The target is a lumazine-binding protein from Pseudomonadota.

Target sequence: MTQTQAVTALIDDYFNLAYEPKSRDFDTIFHPSCLIQWVDEGQLRTLSSQEYAALINGRQSPRSTGAPRDEAILSMAHVSDGLSTATVRVRIGNKLFNDHFVMHKIEGSWLIATKASAVVRTFD

Starting nanobody, numbered sequentially rather than by an antibody scheme: QVQLVESGGGLVQAGGSLRLSCAASGFTVSKYLIAWYRQAPGKEREWVAAIFSTDDSTKYADSVKGRFTISRDNAKNTVYLQMNSLKPEDTAVYYCYVYLGKSYWGQGTQVTVSA

Here is the predicted structure of the unmutated complex.
């Protein structure tokens, strides 16, 4: 499996997790030390991996509400054989996000170690 | 073992107030995101409020902003939901929630707001 194929598979697992948390194991996608960040009302918000898992697993999933999917990999870069970055588009409910990922290969597995997100569109 | 026990629910007239408590055991509340959810009859469970462990910030559903306040007492290992200006639409079973490798829910406490 190429690095592109492995990183694409990780991102696809994330898309499925975001759409239906029951479909994937959070800990196979996000490293325990992962930080999740976005700007809310002019301030940087930072979540731990545990806090993000709690939000994803506690909320009404997009699948359960019948929300449409809109997902794409917008760019990908391989910084080394064990480090890649990507920017993706993902719809969660009525919001469309651009997410930027930093992903590391750790003990043979690729995991997300940073997620930075921005809302780029809100639907009615 | 991880356990959450809600209390403080009851019957109250519209415009009134209640304070819910979520007593936790088996983990330290200040180290994890703690959330309140509610489920009204015939509806799906919905998120109400959360208190974050990383910075103690709080976040609320739009329907309760300005009326409800989540807080934490670390010495008592307890999270509170102060509910003011209650409306009949707030009638629900209220649940405390934490994620520790899996989801843990309390048994719930009934809040009934009469017109």
């Amino acid at each position: 499996m190429t690095q592109t194929q492995a990183v694409t598979a990780l991102i696809d697992d994330y898309f499925n997790l975001a759409y239906e948390p029951k479909s994937r194991d959070f800990d196979t996608i996000f490293h325990p030390s992962c930080l999740i960040q976005w700007v809310d009302e002019g301030q940087l918000r930072t979540l731990s991996s545990q806090e993000y898992a709690a939000l994803i697993n506690g909320r009404q999933s997009p699948r359960s509400t019948g929300a449409p999917r809109d997902e794409a990999i917008l760019s990908m870069a391989h910084v080394s054989d064990g480090l890649s970055t990507a920017t993706v588009r993902v719809r969660i409910g009525n919001k469309l996000f651009n997410d930027h990922f930093v992903m590391h290969k750790i003990e043979g597995s690729w995991l997300i170690a940073t997620k930075a997100s921005a809302v780029v569109r809100t639907f009615d | 073992q991880v356990q959450l026990v809600e209390s403080g629910g009851g019957l109250v007239q519209a415009g009134g107030s209640l304070r819910l408590s979520c007593a936790a055991s088996g983990f330290t509340v200040s180290k994890y995101l703690i959330a309140w959810y509610r489920q009204a009859p015939g509806k799906e469970r919905e998120w109400v409020a959360a208190i974050f462990s990383t910075d103690d910030s709080t976040k609320y559903a739009d329907s309760v902003k300005g009326r409800f306040t989540i807080s934490r007492d670390n010495a008592k290992n307890t999270v509170y939901l102060q509910m003011n200006s209650l409306k009949p639409e707030d009638t629900a079973v209220y649940y405390c929630y934490v994620y520790l490798g899996k989801s843990y829910w309390g048994q719930g406490t009934q809040v009934t707001v009469s017109a």

Every structure and every effect on binding described here is a computational prediction, not an experimental measurement.

## Variant 1: positions 33 and 99

What does L33I/Y99R do to the starting design, the first parent? It is strongly disfavored by the calculation. In the parent, CDR1 Leu33 rests against target Glu51, Ala54 and Leu55, while CDR3 Tyr99 covers target Ala53, Ala54 and Asn57. The variant cannot be placed reliably. This alanine-rich helical surface may suit neither a β-branched side chain nor a charged one, though the two effects are inseparable here.

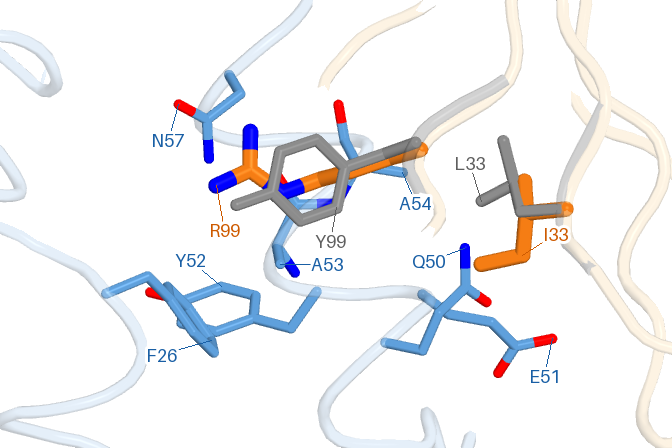
Y99R and L33I overlaid on the parent's pose near target Glu51, Ala54 and Asn57, with old side chains gray, new ones orange and target residues blue. Here and below, any dashes link polar atoms that lie close in one sampled model; a bond that most other predictions lack is treated as absent in the text.

## Variant 2: positions 53 and 99

How does S53K/Y99H compare? It ranks far lower, and its binding mode is uncertain. The parent's CDR2 Ser53 hydrogen-bonds to target Glu51 through both backbone and hydroxyl. Lysine offers a complementary charge but probably cannot reproduce that short-range geometry, and histidine gives the target helix a smaller ring than Tyr99 does.

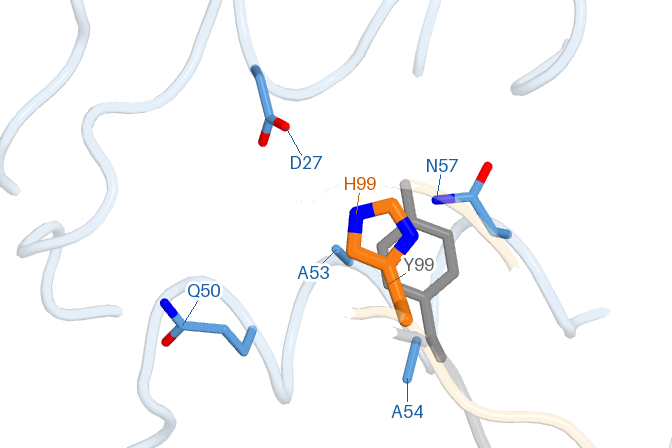
Y99H beside target Gln50, Ala53, Ala54 and Asn57.

## Variant 3: positions 56 and 99

What follows from D56N/Y99W? The pair is predicted to improve binding and becomes the parent. Trp99 keeps the contacts with target Ala53, Ala54 and Asn57 and reaches target Phe26, although the backbone hydrogen bond to target Gln50 goes. CDR2 residue 56 has no lasting contact in either form. The broader ring is a plausible explanation, but removing a charge could also contribute.

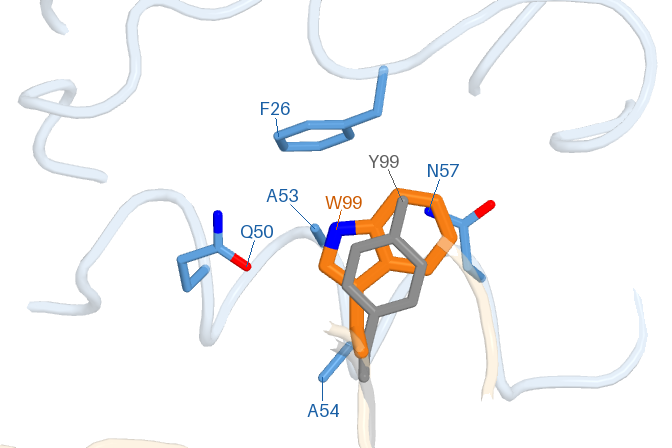
Y99W with target Phe26, Ala53, Ala54 and Asn57.

## Variant 4: positions 57 and 99

And if tyrosine returns, in S57G/W99Y? This variant comes out ahead in the prediction and is the new parent. Tyr99 gives up target Phe26, and Gly57 loses serine's hydrogen bond to target Arg45. However, binder Thr54 trades its packing against target Glu51 for contacts with target Thr46 and Leu47 and a hydrogen bond to the backbone of target Ser48. Glycine's flexibility may let CDR2 settle along this strand.

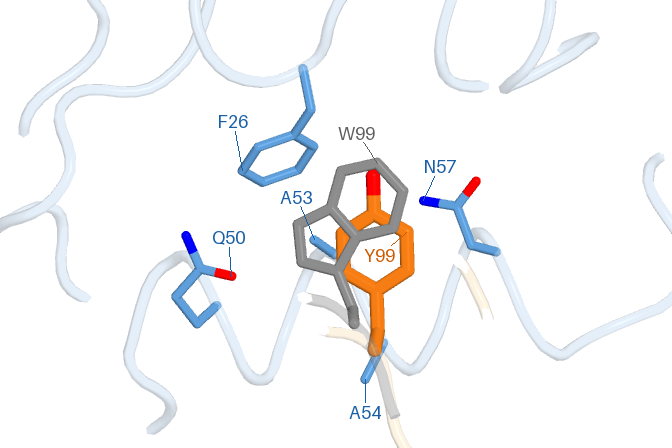
W99Y near target Phe26, Ala53, Ala54 and Asn57.

## Variant 5: positions 59 and 101

What is the effect of the two tyrosines in K59Y/G101Y? They are expected to reduce affinity sharply, and no dependable complex emerges. The parent's CDR2 Lys59 forms a salt bridge with target Asp40, which tyrosine cannot replace. CDR3 Gly101 only grazes target Gln50, but a ring there might crowd the interface or strain the loop.

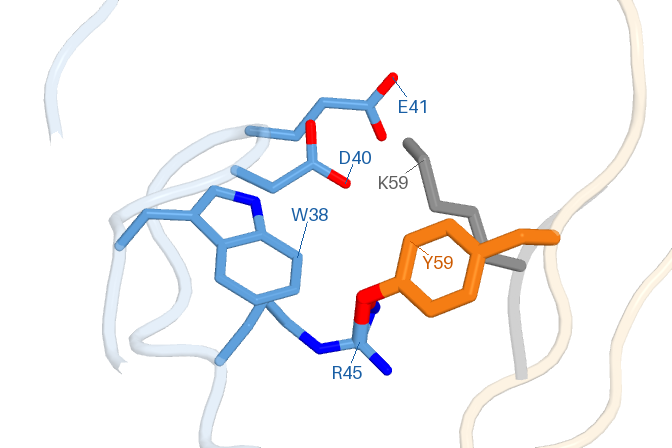
K59Y beside target Trp38, Asp40, Glu41 and Arg45.

## Variant 6: positions 33 and 103

How does L33I/S103N fare? It ranks much lower, with no trustworthy placement on the target. CDR3 Ser103 is peripheral, just brushing target Asn57, whereas Leu33 sits directly on the target helix. Both variants carrying Ile33 have now lost their pose, which suggests that leucine's shape matters as well as its hydrophobicity.

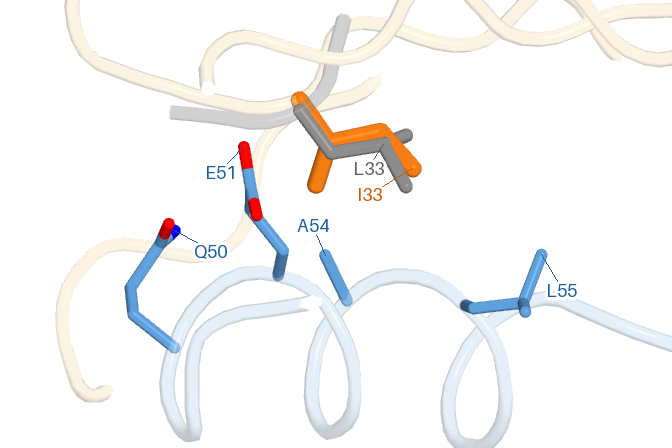
L33I facing target Glu51, Ala54 and Leu55.

## Variant 7: positions 52 and 55

What happens to the design with F52Q/D55W in CDR2? It falls far behind in the prediction, and its position is unresolved. The parent's Phe52 lies against target Arg45 and Leu47, while Asp55 forms a salt bridge with that arginine and a hydrogen bond to the backbone of target Thr46. Removing both the aromatic surface and the negative charge probably undermines the hold on this strand.

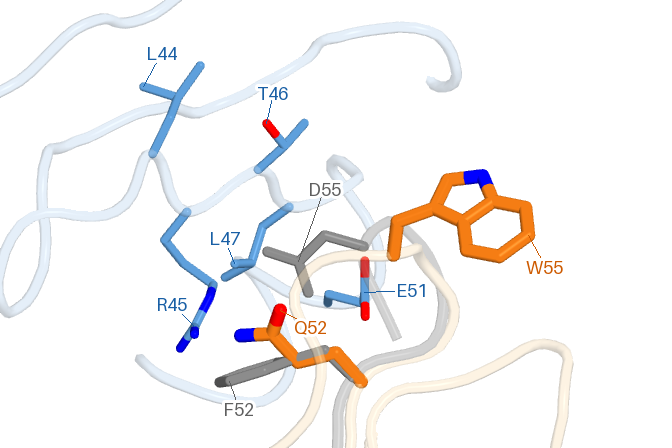
F52Q and D55W overlaid on the parent's pose near target Arg45, Thr46 and Leu47.

## Variant 8: positions 54 and 58

How does the calculation treat T54F/T58K? It disfavors the pair. Phe54 reaches target Leu35 and keeps its backbone bond to target Glu51, but loses threonine's side-chain hydrogen bonds to Glu51 and the backbone of target Ser48. Lys58 gains a backbone bond to target Arg45. The new contacts apparently fail to make up for the missing hydroxyl.

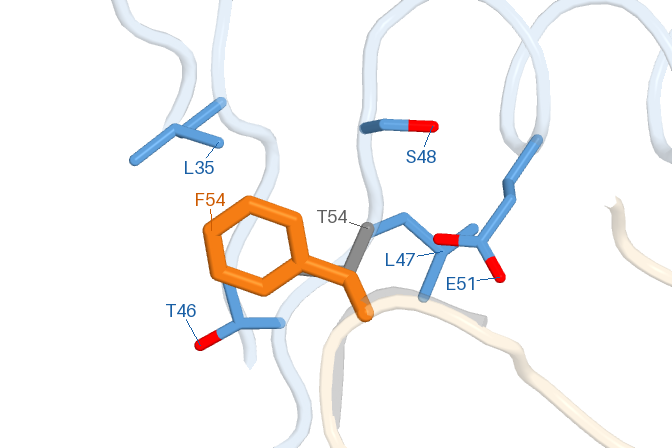
T54F among target Leu35, Thr46, Ser48 and Glu51.

## Variant 9: positions 28 and 103

Does T28A/S103N change the ranking? It leaves it essentially level, so the parent stays. CDR1 residue 28 makes no persistent contact before or after, and Asn103 skims target Asn57 as serine did. Because S103N appears tolerated here, L33I is the likelier cause of the drop in variant 6.

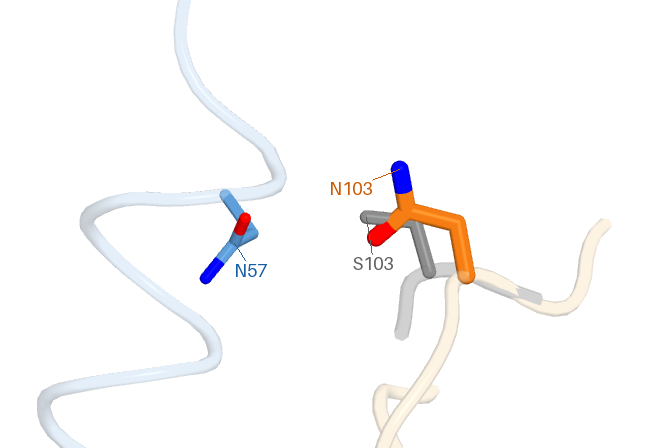
S103N next to target Asn57.

## Variant 10: positions 52 and 59

What does F52K/K59H do? It is predicted to impair binding severely. Lys52 hydrogen-bonds to target Thr46 and touches target Leu47 and Glu51, while His59 meets target Arg45 and loses the salt bridge to target Asp40. The nanobody gains contacts with target Gly58 and Thr65, but binder Leu33 leaves target Ala54 and binder Thr54 leaves target Thr46 and Leu47. The shifted interface seems a poor exchange for the original.

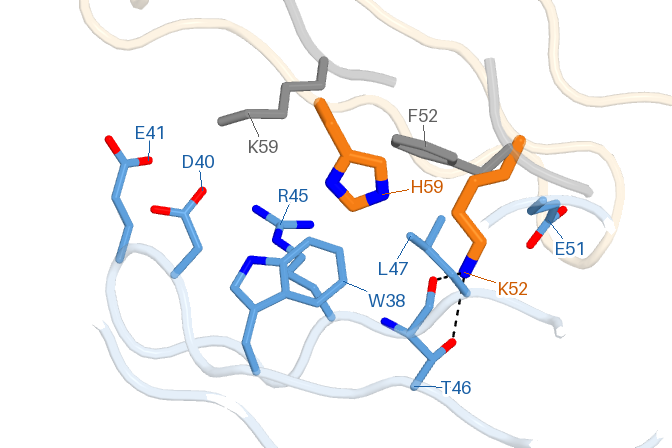
F52K and K59H with target Asp40, Arg45, Thr46, Leu47 and Glu51.

## Variant 11: positions 53 and 58

Where does S53N/T58V rank? It ranks far below the parent, without a credible docked structure. Thr58 has only marginal contact with target Arg45, so suspicion falls on replacing Ser53. Asparagine can hydrogen-bond, but its longer side chain may not fit beside target Glu51.

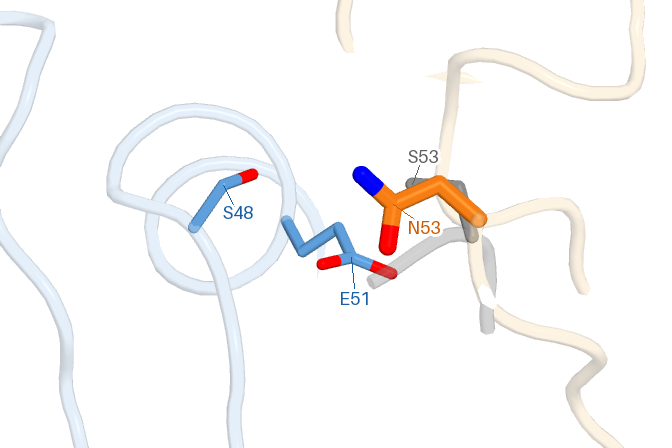
S53N overlaid on the parent's pose beside target Ser48 and Glu51.

## Variant 12: positions 32 and 99

What comes of Y32H/Y99W? The pair is expected to enhance affinity and is carried forward as the parent. Trp99 retains target Ala53, Ala54 and Asn57 and adds a side-chain hydrogen bond to target Gln50. Framework Tyr37 also gains a bond to the backbone of target Arg59. CDR1 residue 32 has no stable contact before or after, so the indole is the more visible explanation, though an indirect contribution from His32 remains possible.

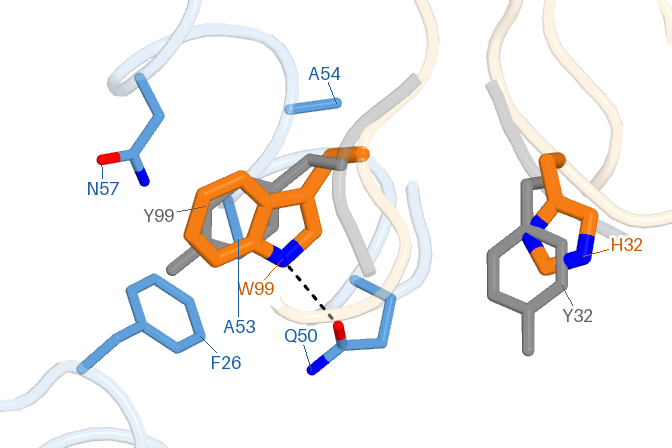
Y99W and Y32H, with target Gln50, Ala53, Ala54 and Asn57.

## Variant 13: positions 52 and 55

How does moving the charges with F52D/D55K play out? It is heavily disfavored by the calculation, which finds no reliable arrangement. Lys55 would put a positive charge where aspartate paired with target Arg45. Asp52 might in principle pair with that arginine, but it offers target Leu47 little hydrophobic surface.

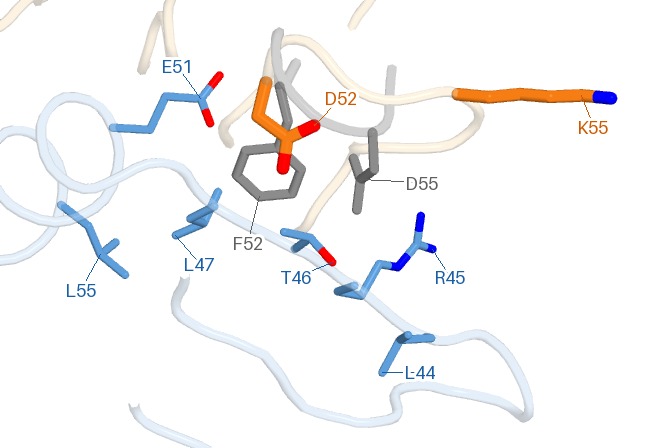
F52D and D55K near target Arg45, Thr46, Leu47 and Glu51.

## Variant 14: positions 55 and 103

What about the two leucines of D55L/S103L? They come out far behind in the prediction, with the pose left in doubt. Leucine is similar in size to Asp55 but can form neither its salt bridge to target Arg45 nor its hydrogen bond to the backbone of target Thr46. That loss probably matters more than the change at peripheral Ser103.

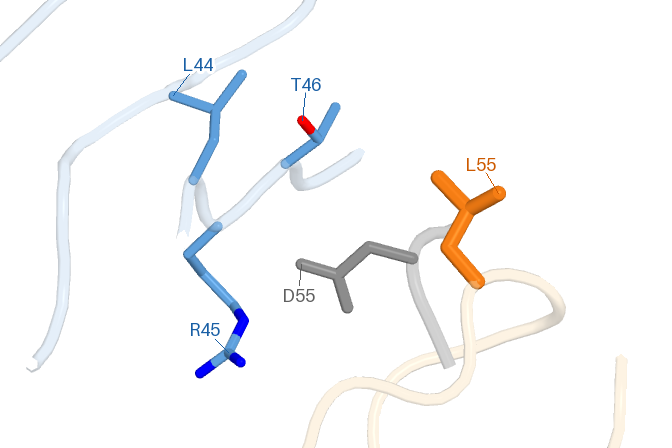
D55L overlaid on the parent's pose beside target Leu44, Arg45 and Thr46.

## Variant 15: positions 53 and 57

What is the result of S53Y/G57T? A large drop in affinity is predicted. Tyr53 hydrogen-bonds to target Ser48 and keeps the backbone bond to target Glu51, but loses serine's side-chain bond to that glutamate. Thr57 gains a bond to target Arg45. Meanwhile, binder Thr58 loses its backbone bond to that arginine, and framework Lys65 loses its salt bridge with target Glu41. The added bulk may displace CDR2.

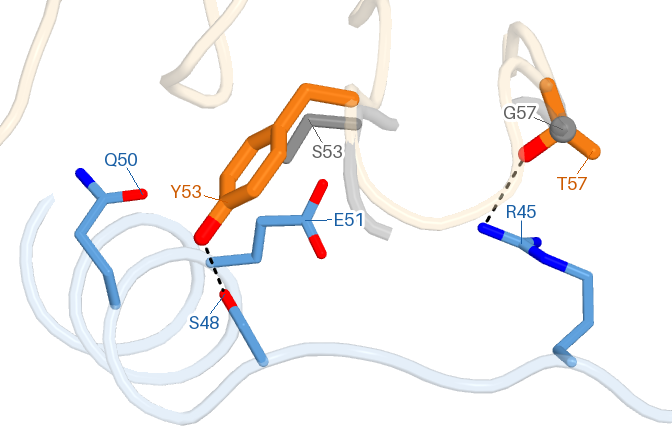
S53Y and G57T with target Arg45, Ser48 and Glu51.

## Variant 16: positions 99 and 103

How does W99Y/S103D compare with the parent? It ranks lower. Asp103 forms a salt bridge with target Lys22, but Tyr99 lacks tryptophan's hydrogen bond to target Gln50, and binder Tyr37 loses its bond to the backbone of target Arg59. These are the two bonds gained in variant 12, which supports a preference for Trp99 in this setting without isolating it.

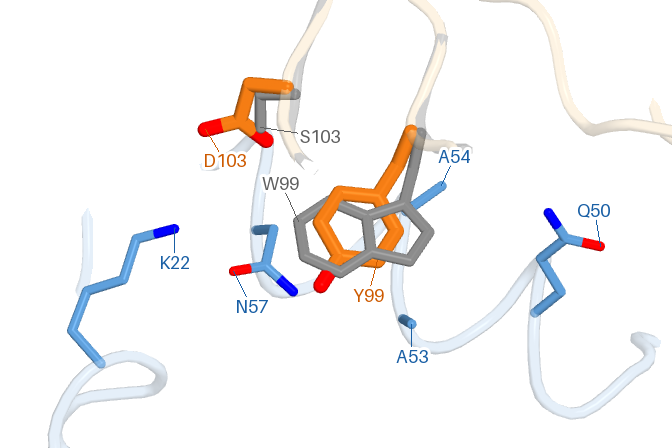
W99Y and S103D with target Lys22, Gln50, Ala54 and Asn57.

## Variant 17: positions 55 and 101

What does D55M/G101R bring? It is predicted to impair binding greatly. Neither new side chain holds a contact, so aspartate's links to target Arg45 and Thr46 go unreplaced. Binder Phe52 also leaves target Arg45, and binder Thr54 leaves target Thr46 and Leu47. Asp55 may therefore help hold its neighbors against the strand, although Arg101 could share responsibility.

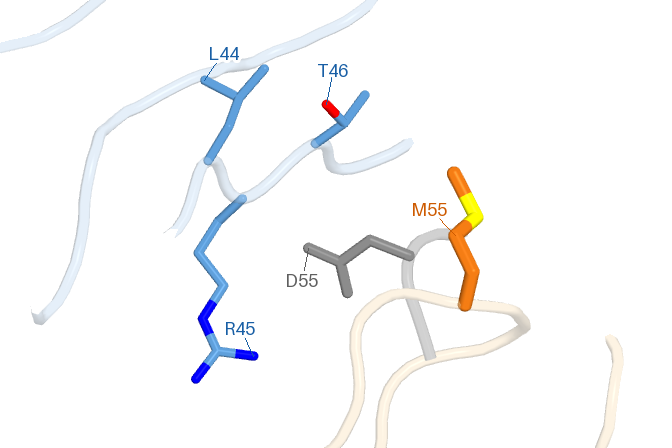
D55M near target Leu44, Arg45 and Thr46.

## Variant 18: positions 54 and 99

How do the conservative substitutions T54S/W99Y fare? They are strongly disfavored by the calculation. Tyr99 still covers the target helix and bonds to target Gln50 through its backbone. Ser54, however, keeps none of threonine's contacts, and binder Asp55 loses its hold on target Thr46. Since Tyr99 is compatible with a well-seated CDR2 in variant 4, the missing methyl group is the likelier problem, perhaps because it orients the hydroxyl.

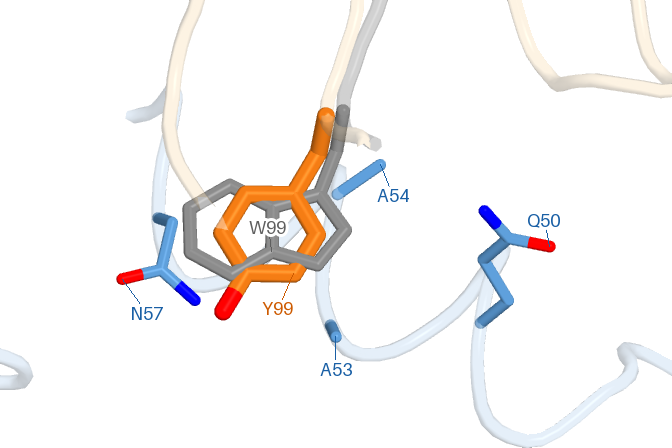
W99Y beside target Gln50, Ala53, Ala54 and Asn57.

## What the target asks of a binder

The best design is variant 12, which carries Y32H/D56N/S57G/Y99W relative to the start. It ranks far higher than the starting nanobody, and its interface is modelled with confidence.

Its sequence: QVQLVESGGGLVQAGGSLRLSCAASGFTVSKHLIAWYRQAPGKEREWVAAIFSTDNGTKYADSVKGRFTISRDNAKNTVYLQMNSLKPEDTAVYYCYVWLGKSYWGQGTQVTVSA

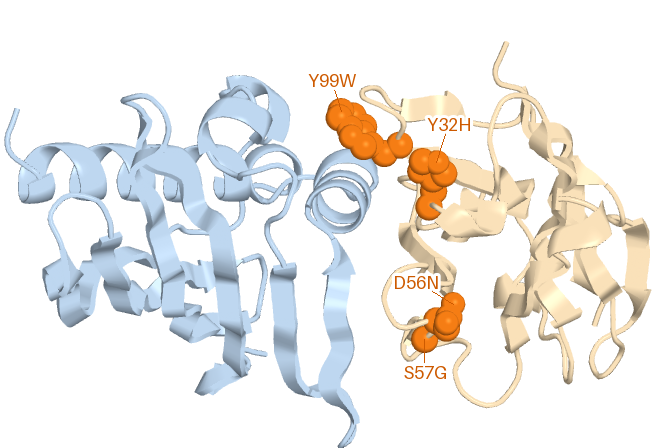
The final complex, with the target pale blue, the binder pale orange and the side chains that differ from the start as orange spheres.

Along the target strand from Arg45 to Ser48 and at nearby Glu51, the predictions favor a closely fitted CDR2. That means aromatic Phe52 against target Arg45 and Leu47, small hydroxyl-bearing Ser53 and Thr54 for target Glu51, acidic Asp55 for target Arg45, and probably flexible Gly57. Binder Lys59 and Lys65 complement target Asp40 and Glu41.

On the target helix around Ala54, they favor binder Leu33 and a large aromatic residue at 99, with tryptophan apparently preferred in the final setting. Binder Tyr37 and Tyr97 hydrogen-bond to the backbone of target Gly58, though neither was varied.

The predictions argue against β-branching at binder position 33, larger side chains at 53, replacing Phe52 or Thr54, and losing the charge at 55 or 59. A new hydrogen bond or salt bridge does not ensure a higher rank when established contacts are lost. Because the substitutions all came in pairs, these single-position preferences remain inferences.